Antibody variants against a WYL domain-containing protein

The surface this antibody Fv covers brings together a helix near the target's N-terminus, an extended loop and a strand at the C-terminus. The target is a WYL domain-containing protein from Pseudomonadota. All structures and binding effects here are computed, and only experiments could confirm them.

Target sequence: MWMDTACDALAQGKVLELQYSGYSRCVEVHAVGISTKGNLVMRVWQIRGGSVSGEAVGWKLMNTDDASGAVILDEGSQAPRPGYKPGDRGMSSIRAEL

Starting antibody: VH: EVQLVESGAEVKKPGSSVKVSCKASGYTFSIGPLHWVRQAPGQGLEWMGGIKTYSDTAYYAQKFQGRVTITADESTSTAYMELSSLRSEDTAVYYCARFPVTPRLPTAVWGQGTTVTVSS VL: QSALTQPASVSGSLGQSVTISCTGTSSNIGGNGFVSWYQQHPGKAPNLMIYESNRASGVSNRFSGSKSGNTASLTISGLQAEDEADYYCSSPASTGYYVFGGGTKLTVL

The two are predicted to dock like this:
């Protein structure tokens, strides 16, 4: 369910809103897959919301185990953001990417 | 280069079925939805449905629900559209396509089109 | 899943400008649906011209796109004979379904 919602946001070109590590965040999904450590992850550009580091905008690799409450917004994604490289080297398997 | 190559033209009788194939190359087949669009002679483009290749989940325009089946085979990078209970008004060119979804990545790719003629 | 509304035809003289409208609803264009414009010459597959406000690769700067509210517009300036074609807008609806406009035949006089 979680991975499907992230893949749908990517495929529809829409912003994904979610709770991650205690913060509400809005992100632009760029890739969804399995990390080299075997976790279900997504490569995102956060456009707004909170973060543990205090950096509300920029690249994140989000583990779906730390996420909840995913909702696809009507807001359009501006992905790919500068610095995105297809074939994300942090992933051993890519389920969907731009 | 990204390509979508469709199967050849078909002539069918009313009441029969047609299955059009769409072979993808030049990109990872599982990355995004593949769509089917038809165009009857002298008419506009009509979206029929699509398949989320990453989850193998098909979805259909209401008009075609119950008559169209869209499938995909990742091992051959090929999608299929099967339209049943054909009528003369199903005579059209059938396209598979990928559409752009963000303003920064223009991923519009169309197959060459498959002409299906339904004659009584 | 509602069709997008386009005029059935528009015309303009060589060198002039034309604008083709595409009106949808809050569930597609008005809901920030991603709008694309396609040109189709007879016997050919559609070609992407515009995606949102951007031109596809190789498309002349005479083509531009915009949207406001429920309406998207394709503007073609400096009309040339080869611009005579059918033009379609498209947008995803909510839930990921797609809709196309009925198409506009452009005649260059």
């Amino acid at each position: 369910m979680w991975m499907d919602t992230a893949c749908d946001a990517l495929a529809q070109g829409k912003v994904l809103e979610l709770q991650y590590s205690g913060y509400s965040r809005c992100v632009e999904v760029h890739a969804v897959g399995i990390s080299t450590k075997g976790n279900l992850v997504m490569r995102v550009w956060q456009i707004r919301g909170g973060s543990v580091s205090g950096e509300a905008v920029g690249w994140k690799l989000m583990n779906t185990d730390d996420a909840s409450g995913a909702v696809i917004l009507d807001e359009g994604s501006q992905a790919p953001r500068p610095g995105y490289k297809p074939g994300d080297r942090g992933m051993s398997s890519i389920r969907a990417e731009l | 280069e990204v390509q979508l190559v469709e199967s050849g033209a078909e002539v069918k009788k009313p009441g029969s079925s047609v299955k059009v194939s769409c072979k993808a190359s030049g990109y990872t087949f599982s990355i995004g939805p593949l769509h089917w669009v038809r165009q009857a002679p002298g008419q506009g483009l009509e979206w029929m449905g699509g398949i989320k290749t990453y989850s193998d989940t098909a979805y259909y325009a209401q008009k075609f629900q119950g008559r169209v089946t869209i499938t995909a085979d990742e091992s051959t990078s090929t999608a299929y559209m099967e339209l049943s209970s054909l009528r003369s008004e199903d005579t059209a060119v059938y396209y598979c396509a990928r559409f752009p979804v963000t303003p920064r990545l223009p991923t519009a790719v169309w197959g060459q089109g498959t002409t299906v003629t339904v004659s009584s | 899943q509602s069709a997008l509304t386009q005029p059935a035809s528009v015309s303009g003289s060589l060198g002039q400008s034309v604008t083709i409208s595409c009106t949808g609803t809050s569930s597609n264009i008005g809901g920030n649906g991603f709008v694309s414009w396609y040109q189709q010459h007879p016997g050919k597959a559609p070609n992407l011209m515009i995606y949102e406000s951007n031109r596809a690769s190789g498309v002349s700067n005479r083509f531009s796109g915009s949207k406001s509210g429920n309406t998207a517009s394709l503007t073609i300036s400096g009309l040339q004979a080869e611009d005579e074609a059918d033009y379609y807008c498209s947008s995803p609806a909510s839930t990921g379904y797609y809709v196309f406009g009925g198409g506009t035949k452009l005649t260059v006089l």

Numbering is sequential along each chain. Antibody residues carry the prefix VH or VL, and residues without one belong to the target. Each variant is made from, and compared with, the parent sequence, meaning the best design so far.

What does VH I31T + VH P103E do to the starting antibody? Predicted binding is much weaker. In the parent sequence, VH I31 in CDR-H1 rests against E97 on the strand, and VH P103 in CDR-H3 against Q78 in the loop. Making both positions polar may cost nonpolar contact, and removing proline may loosen CDR-H3, but the variant has no reliable modelled placement in which to check either idea.

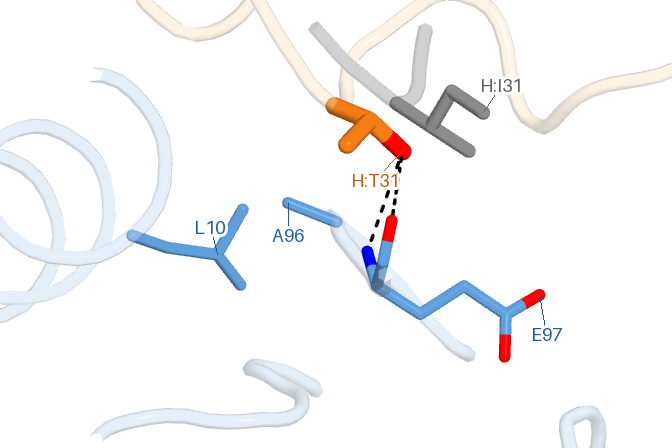
VH I31T near target L10, A96 and E97, with the old side chain gray, the new one orange and target residues blue. These views use one predicted model apiece and draw its polar contacts as dashes; some don't hold up in repeat predictions, and the text doesn't count them.

How does VH S30T + VL F34R compare? Computed binding goes up sharply, and this becomes the parent sequence. VH S30 in CDR-H1 only grazes the strand, whereas threonine lies against R95 and hydrogen-bonds to its backbone. VL F34 in CDR-L1 has no lasting contact, whereas arginine meets G76 and hydrogen-bonds to the backbone of G13 and S77. Loops often expose carbonyl oxygens, which suit a long donor like arginine. Meanwhile VH V101 moves from G13 to A11, and VH T102 and VH P103 lose their packing against A79 and Q78, respectively. The gain belongs to the pair, since neither substitution is tried alone.

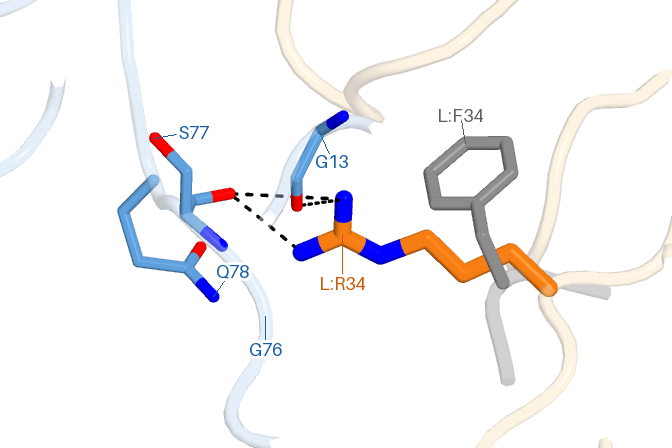
VL F34R with target G13, G76, S77 and Q78.

What happens with VH V101Y in CDR-H3? The predicted effect is strongly negative. The valine sits against A11 on the helix, one small nonpolar side chain meeting another. The tyrosine variant cannot be placed with confidence, and a likely reason is that its ring needs more room than this spot offers.

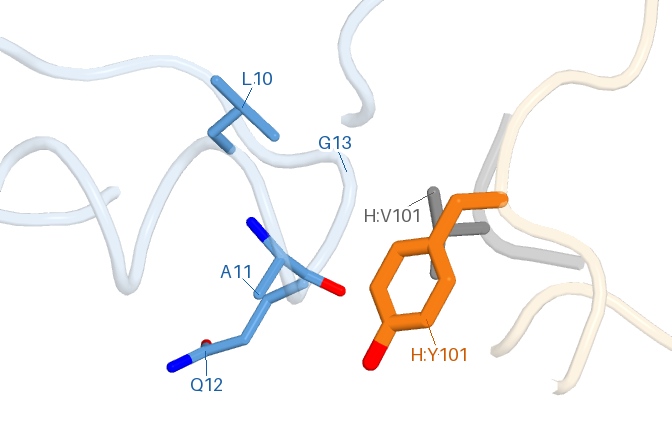
VH V101Y laid onto the parent's pose, beside target L10, A11, Q12 and G13.

And VH Y54I in CDR-H2? Computed binding drops steeply. The tyrosine lies across C7, D8 and A11 and hydrogen-bonds to D8. Isoleucine is hydrophobic but has neither a flat ring nor a hydroxyl, which may be why no dependable complex emerges.

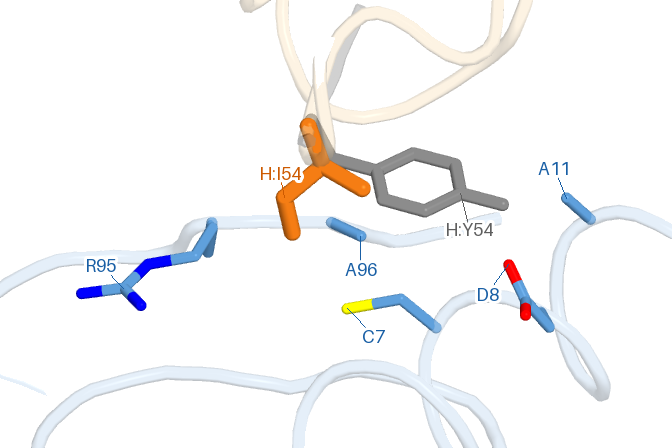
VH Y54I laid onto the parent's pose, with target C7, D8, A11, R95 and A96.

Where does VH P33V + VH Y54K lead? Predicted binding is far weaker. In the parent sequence, VH P33 of CDR-H1 joins VH Y54 in covering A11; the variant's own contacts are uncertain. Lysine could in principle pair with D8, but a flexible charged chain is probably a poor replacement for a ring lying on a helix. Losing the proline may contribute too.

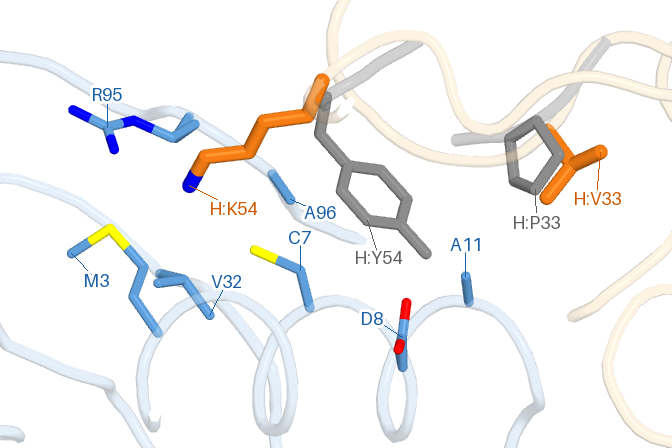
VH P33V + VH Y54K laid onto the parent's pose, with target residues including C7, D8 and A11.

What is the effect of VH I31F + VL R34Y? The predicted effect is negative. VH I31 touches A96 and E97, and phenylalanine extends that coverage to I94 and R95. VL Y34 keeps the backbone hydrogen bond to G13 but gives up arginine's contacts with G76 and S77, and VH R104 no longer rests on P80. Wider coverage of the strand apparently fails to offset lost contact with the loop, although either substitution could be responsible.

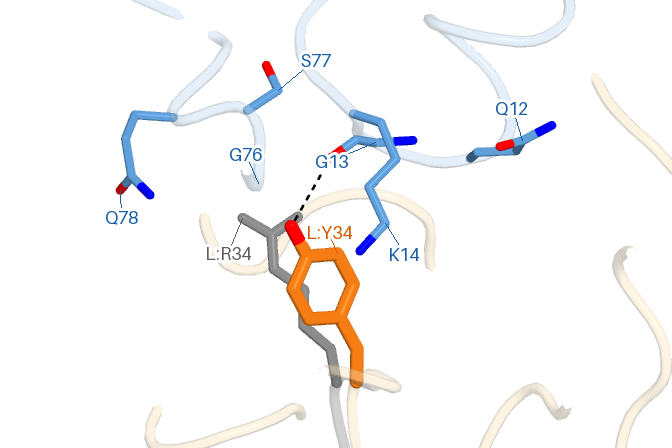
VL R34Y with target residues including G13, G76 and S77.

How does VH T102N + VL T95D fare? Computed binding goes down a long way. VH T102 in CDR-H3 hydrogen-bonds to the backbone of A79, while asparagine lies against P80 and L98 instead. VL position 95, in CDR-L3, only brushes Q12 with either side chain. The whole antibody shifts: CDR-L1 gains contacts with K14, G76 and A79, while VH Y54 leaves A11, VH L105 leaves P80 and VH R104 loses its hydrogen bond to Q78. The exchange seems a poor one, but which substitution drives it is unclear.

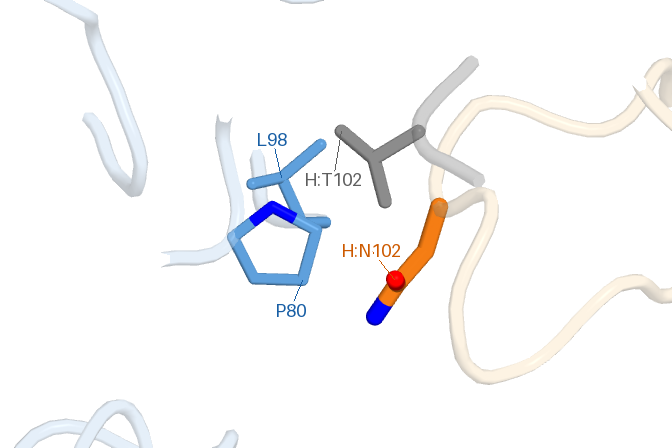
VH T102N near target P80 and L98, with the parent laid onto the variant's pose.

What follows from VH R104S + VH L105I, both in CDR-H3? Predicted binding is much weaker. VH R104 lies along Q78 and P80 and hydrogen-bonds to their backbone, despite the nearby positive charge of R81. VH L105 nestles against P80 and L98. The variant has no trustworthy placement, but serine plausibly lacks arginine's reach, and isoleucine's earlier branching may alter the nonpolar fit.

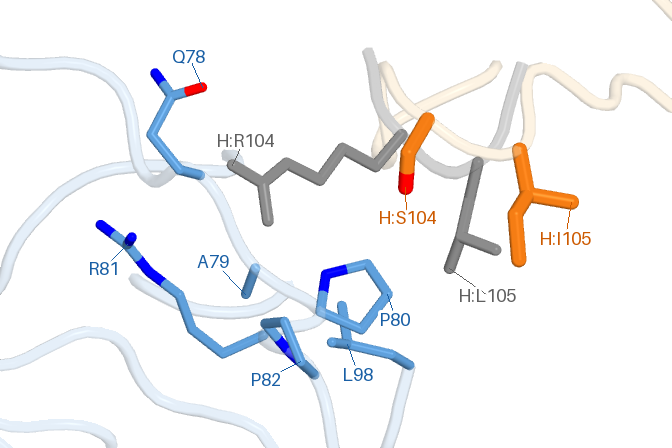
VH R104S + VH L105I beside target Q78 through P82 and L98.

What about VH T102W alone? The predicted effect is large and negative. The compact threonine that bonds to the A79 backbone gives way to the largest side chain, and the modelled complex becomes uncertain. Crowding against the target loop is a reasonable inference.

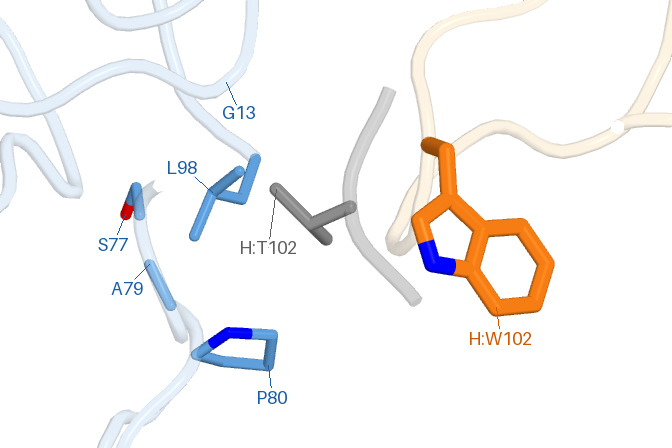
VH T102W among target G13, S77, A79, P80 and L98.

What does VH T102V + VL T95G bring? Predicted binding is stronger, and both substitutions pass into the parent sequence. Valine has nearly threonine's shape, with a methyl in place of the hydroxyl. It trades the hydrogen bond to A79 for packing against A79 and L98, suggesting that a compact fit matters more here than that bond. VL G95 loses the faint contact with Q12, though glycine could help by changing how CDR-L3 bends, so the credit cannot be divided.

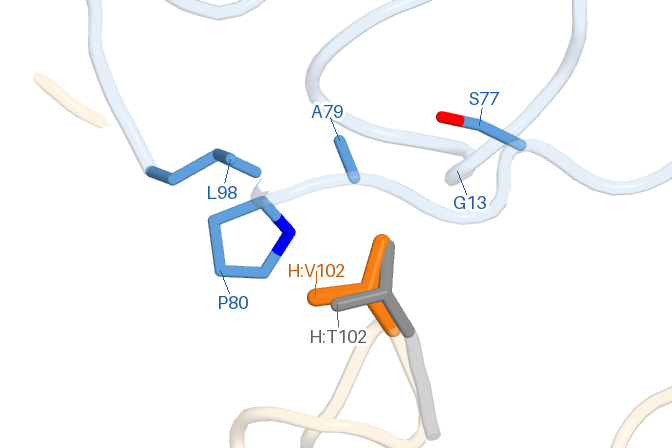
VH T102V among target G13, S77, A79, P80 and L98.

How does the complex respond to VL G96F in CDR-L3? Computed binding goes up, and the substitution is carried forward. Glycine makes no steady contact, whereas phenylalanine spreads over D8, A11 and Q12. As the only change, it earns the credit, probably by burying more of the helix. Even polar residues such as aspartate and glutamine have carbon atoms on which a ring can rest.

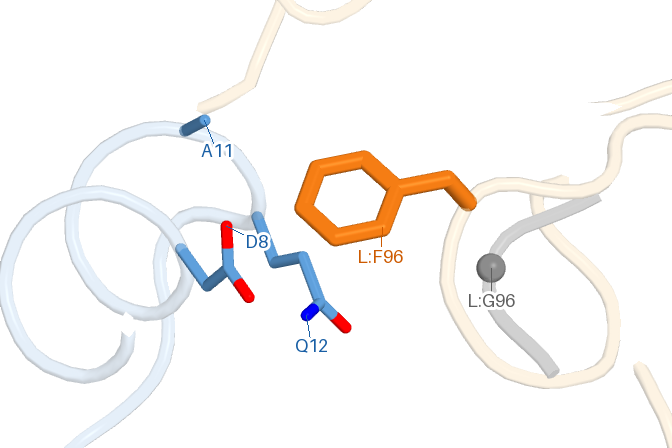
VL G96F with target D8, A11 and Q12.

What comes of VH S55F + VL F96L? Computed binding falls sharply. In the parent sequence, VH S55 in CDR-H2 skims D4 and VL F96 covers the helix; the variant's contacts cannot be assigned reliably. Leucine may cover that surface less well than a ring, the new VH phenylalanine may not fit, or both.

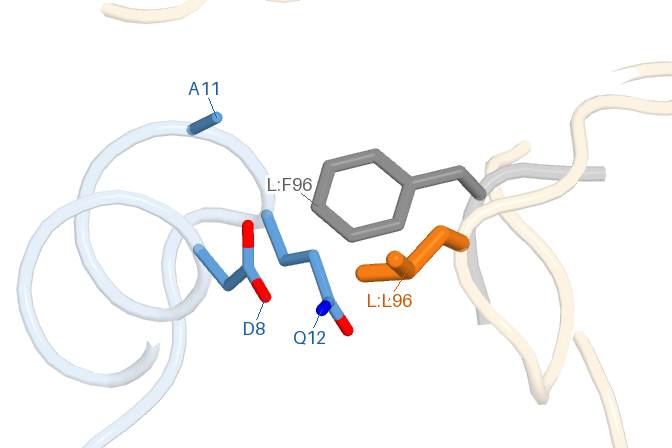
VL F96L with target D8, A11 and Q12.

And if the pair is VH L105F + VL F96S? Predicted binding is far weaker. These substitutions alter both the leucine against P80 and L98 and the ring against D8, A11 and Q12, and no convincing arrangement results. Serine is presumably too small to replace that ring, while the separate effect of VH F105 remains unknown.

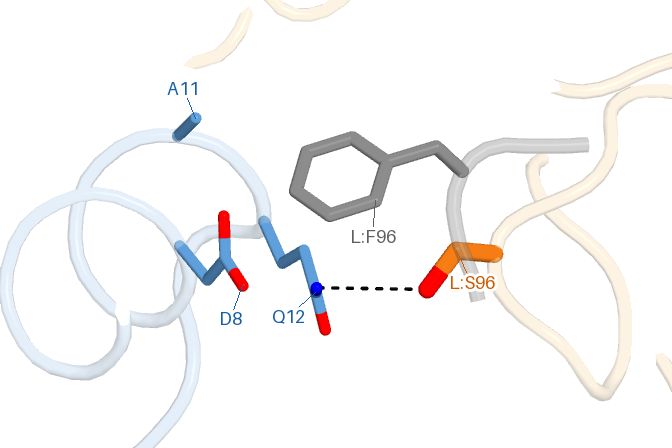
VL F96S with target D8, A11 and Q12.

Which way does VH T30S + VH L105Q move things? Computed binding goes down. VH S30 keeps the hydrogen bond to the R95 backbone but, lacking threonine's methyl, loses the packing there. VH Q105 does not maintain leucine's contacts with P80 and L98. Elsewhere, VH K52 stops resting against D8, and the framework residue VH E74 loses its salt bridge with R95. Any of these losses could contribute.

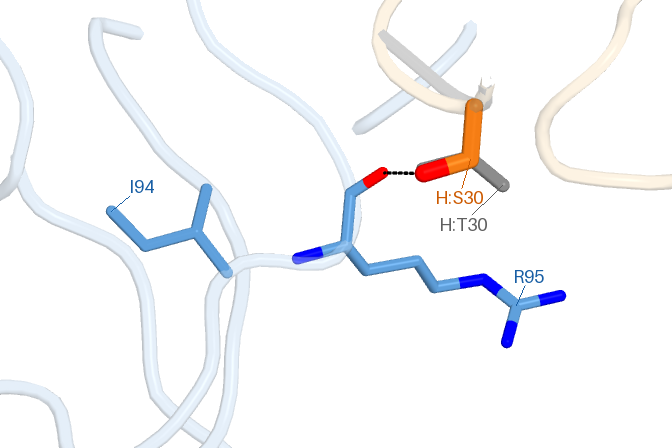
VH T30S beside target I94 and R95.

What does VH L105K do on its own? Its predicted effect is negative. Leucine's contacts with P80 and L98 disappear, and lysine finds no steady partner. Like glutamine, it appears poorly matched to a nonpolar patch, and here the cost can be traced to this one position.

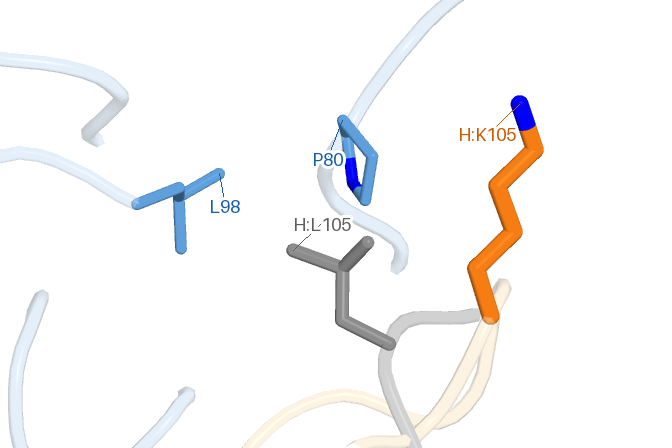
VH L105K beside target P80 and L98.

How about VL N32G in CDR-L1? Predicted binding is essentially unchanged, and the parent sequence stays. Asparagine only grazes D74 and glycine has no regular contact, so there seems to be little at stake in removing this side chain.

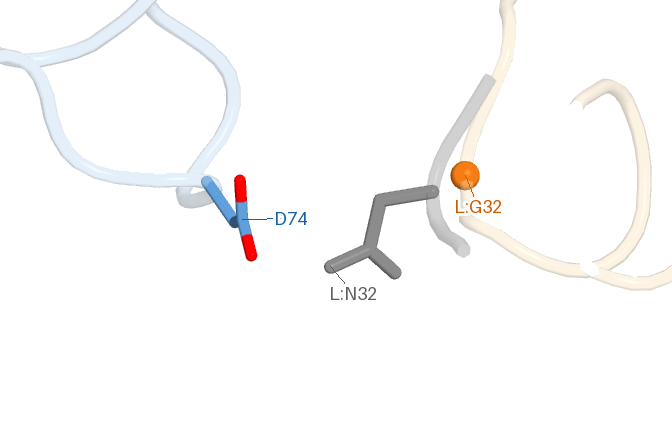
VL N32G near target D74.

The best design overall carries VH S30T + VH T102V + VL F34R + VL T95G + VL G96F. Its predicted binding is much stronger than that of the starting antibody, and its interface is modelled with confidence.

Final sequence: VH: EVQLVESGAEVKKPGSSVKVSCKASGYTFTIGPLHWVRQAPGQGLEWMGGIKTYSDTAYYAQKFQGRVTITADESTSTAYMELSSLRSEDTAVYYCARFPVVPRLPTAVWGQGTTVTVSS VL: QSALTQPASVSGSLGQSVTISCTGTSSNIGGNGRVSWYQQHPGKAPNLMIYESNRASGVSNRFSGSKSGNTASLTISGLQAEDEADYYCSSPASGFYYVFGGGTKLTVL

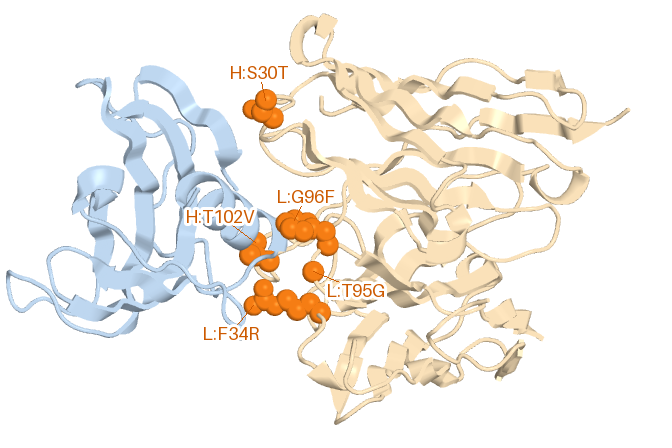
The whole final complex, with the target pale blue, the antibody pale orange and side chains that differ from the start as orange spheres.

What, then, does this target want from a binder? On the helix, the predictions favor aromatic rings at VH Y54 and VL F96, compact nonpolar residues against A11 at VH P33 and VH V101, and a salt bridge from VH K52 to D8. Along the strand, the favored design has VH T30 bonding to the R95 backbone, VH E74 pairing with that arginine's charge and VH I31 covering A96 and E97. The loops appear to suit long hydrogen-bond donors at VL R34 and VH R104, while the patch formed by A79, P80 and L98 suits aliphatic side chains at VH V102 and VH L105.

The predictions argue most directly against bulky rings at VH positions 101 and 102, isoleucine in place of the VH Y54 ring, and lysine at VH position 105. They also discourage replacing either loop-binding arginine, although that evidence comes from paired substitutions.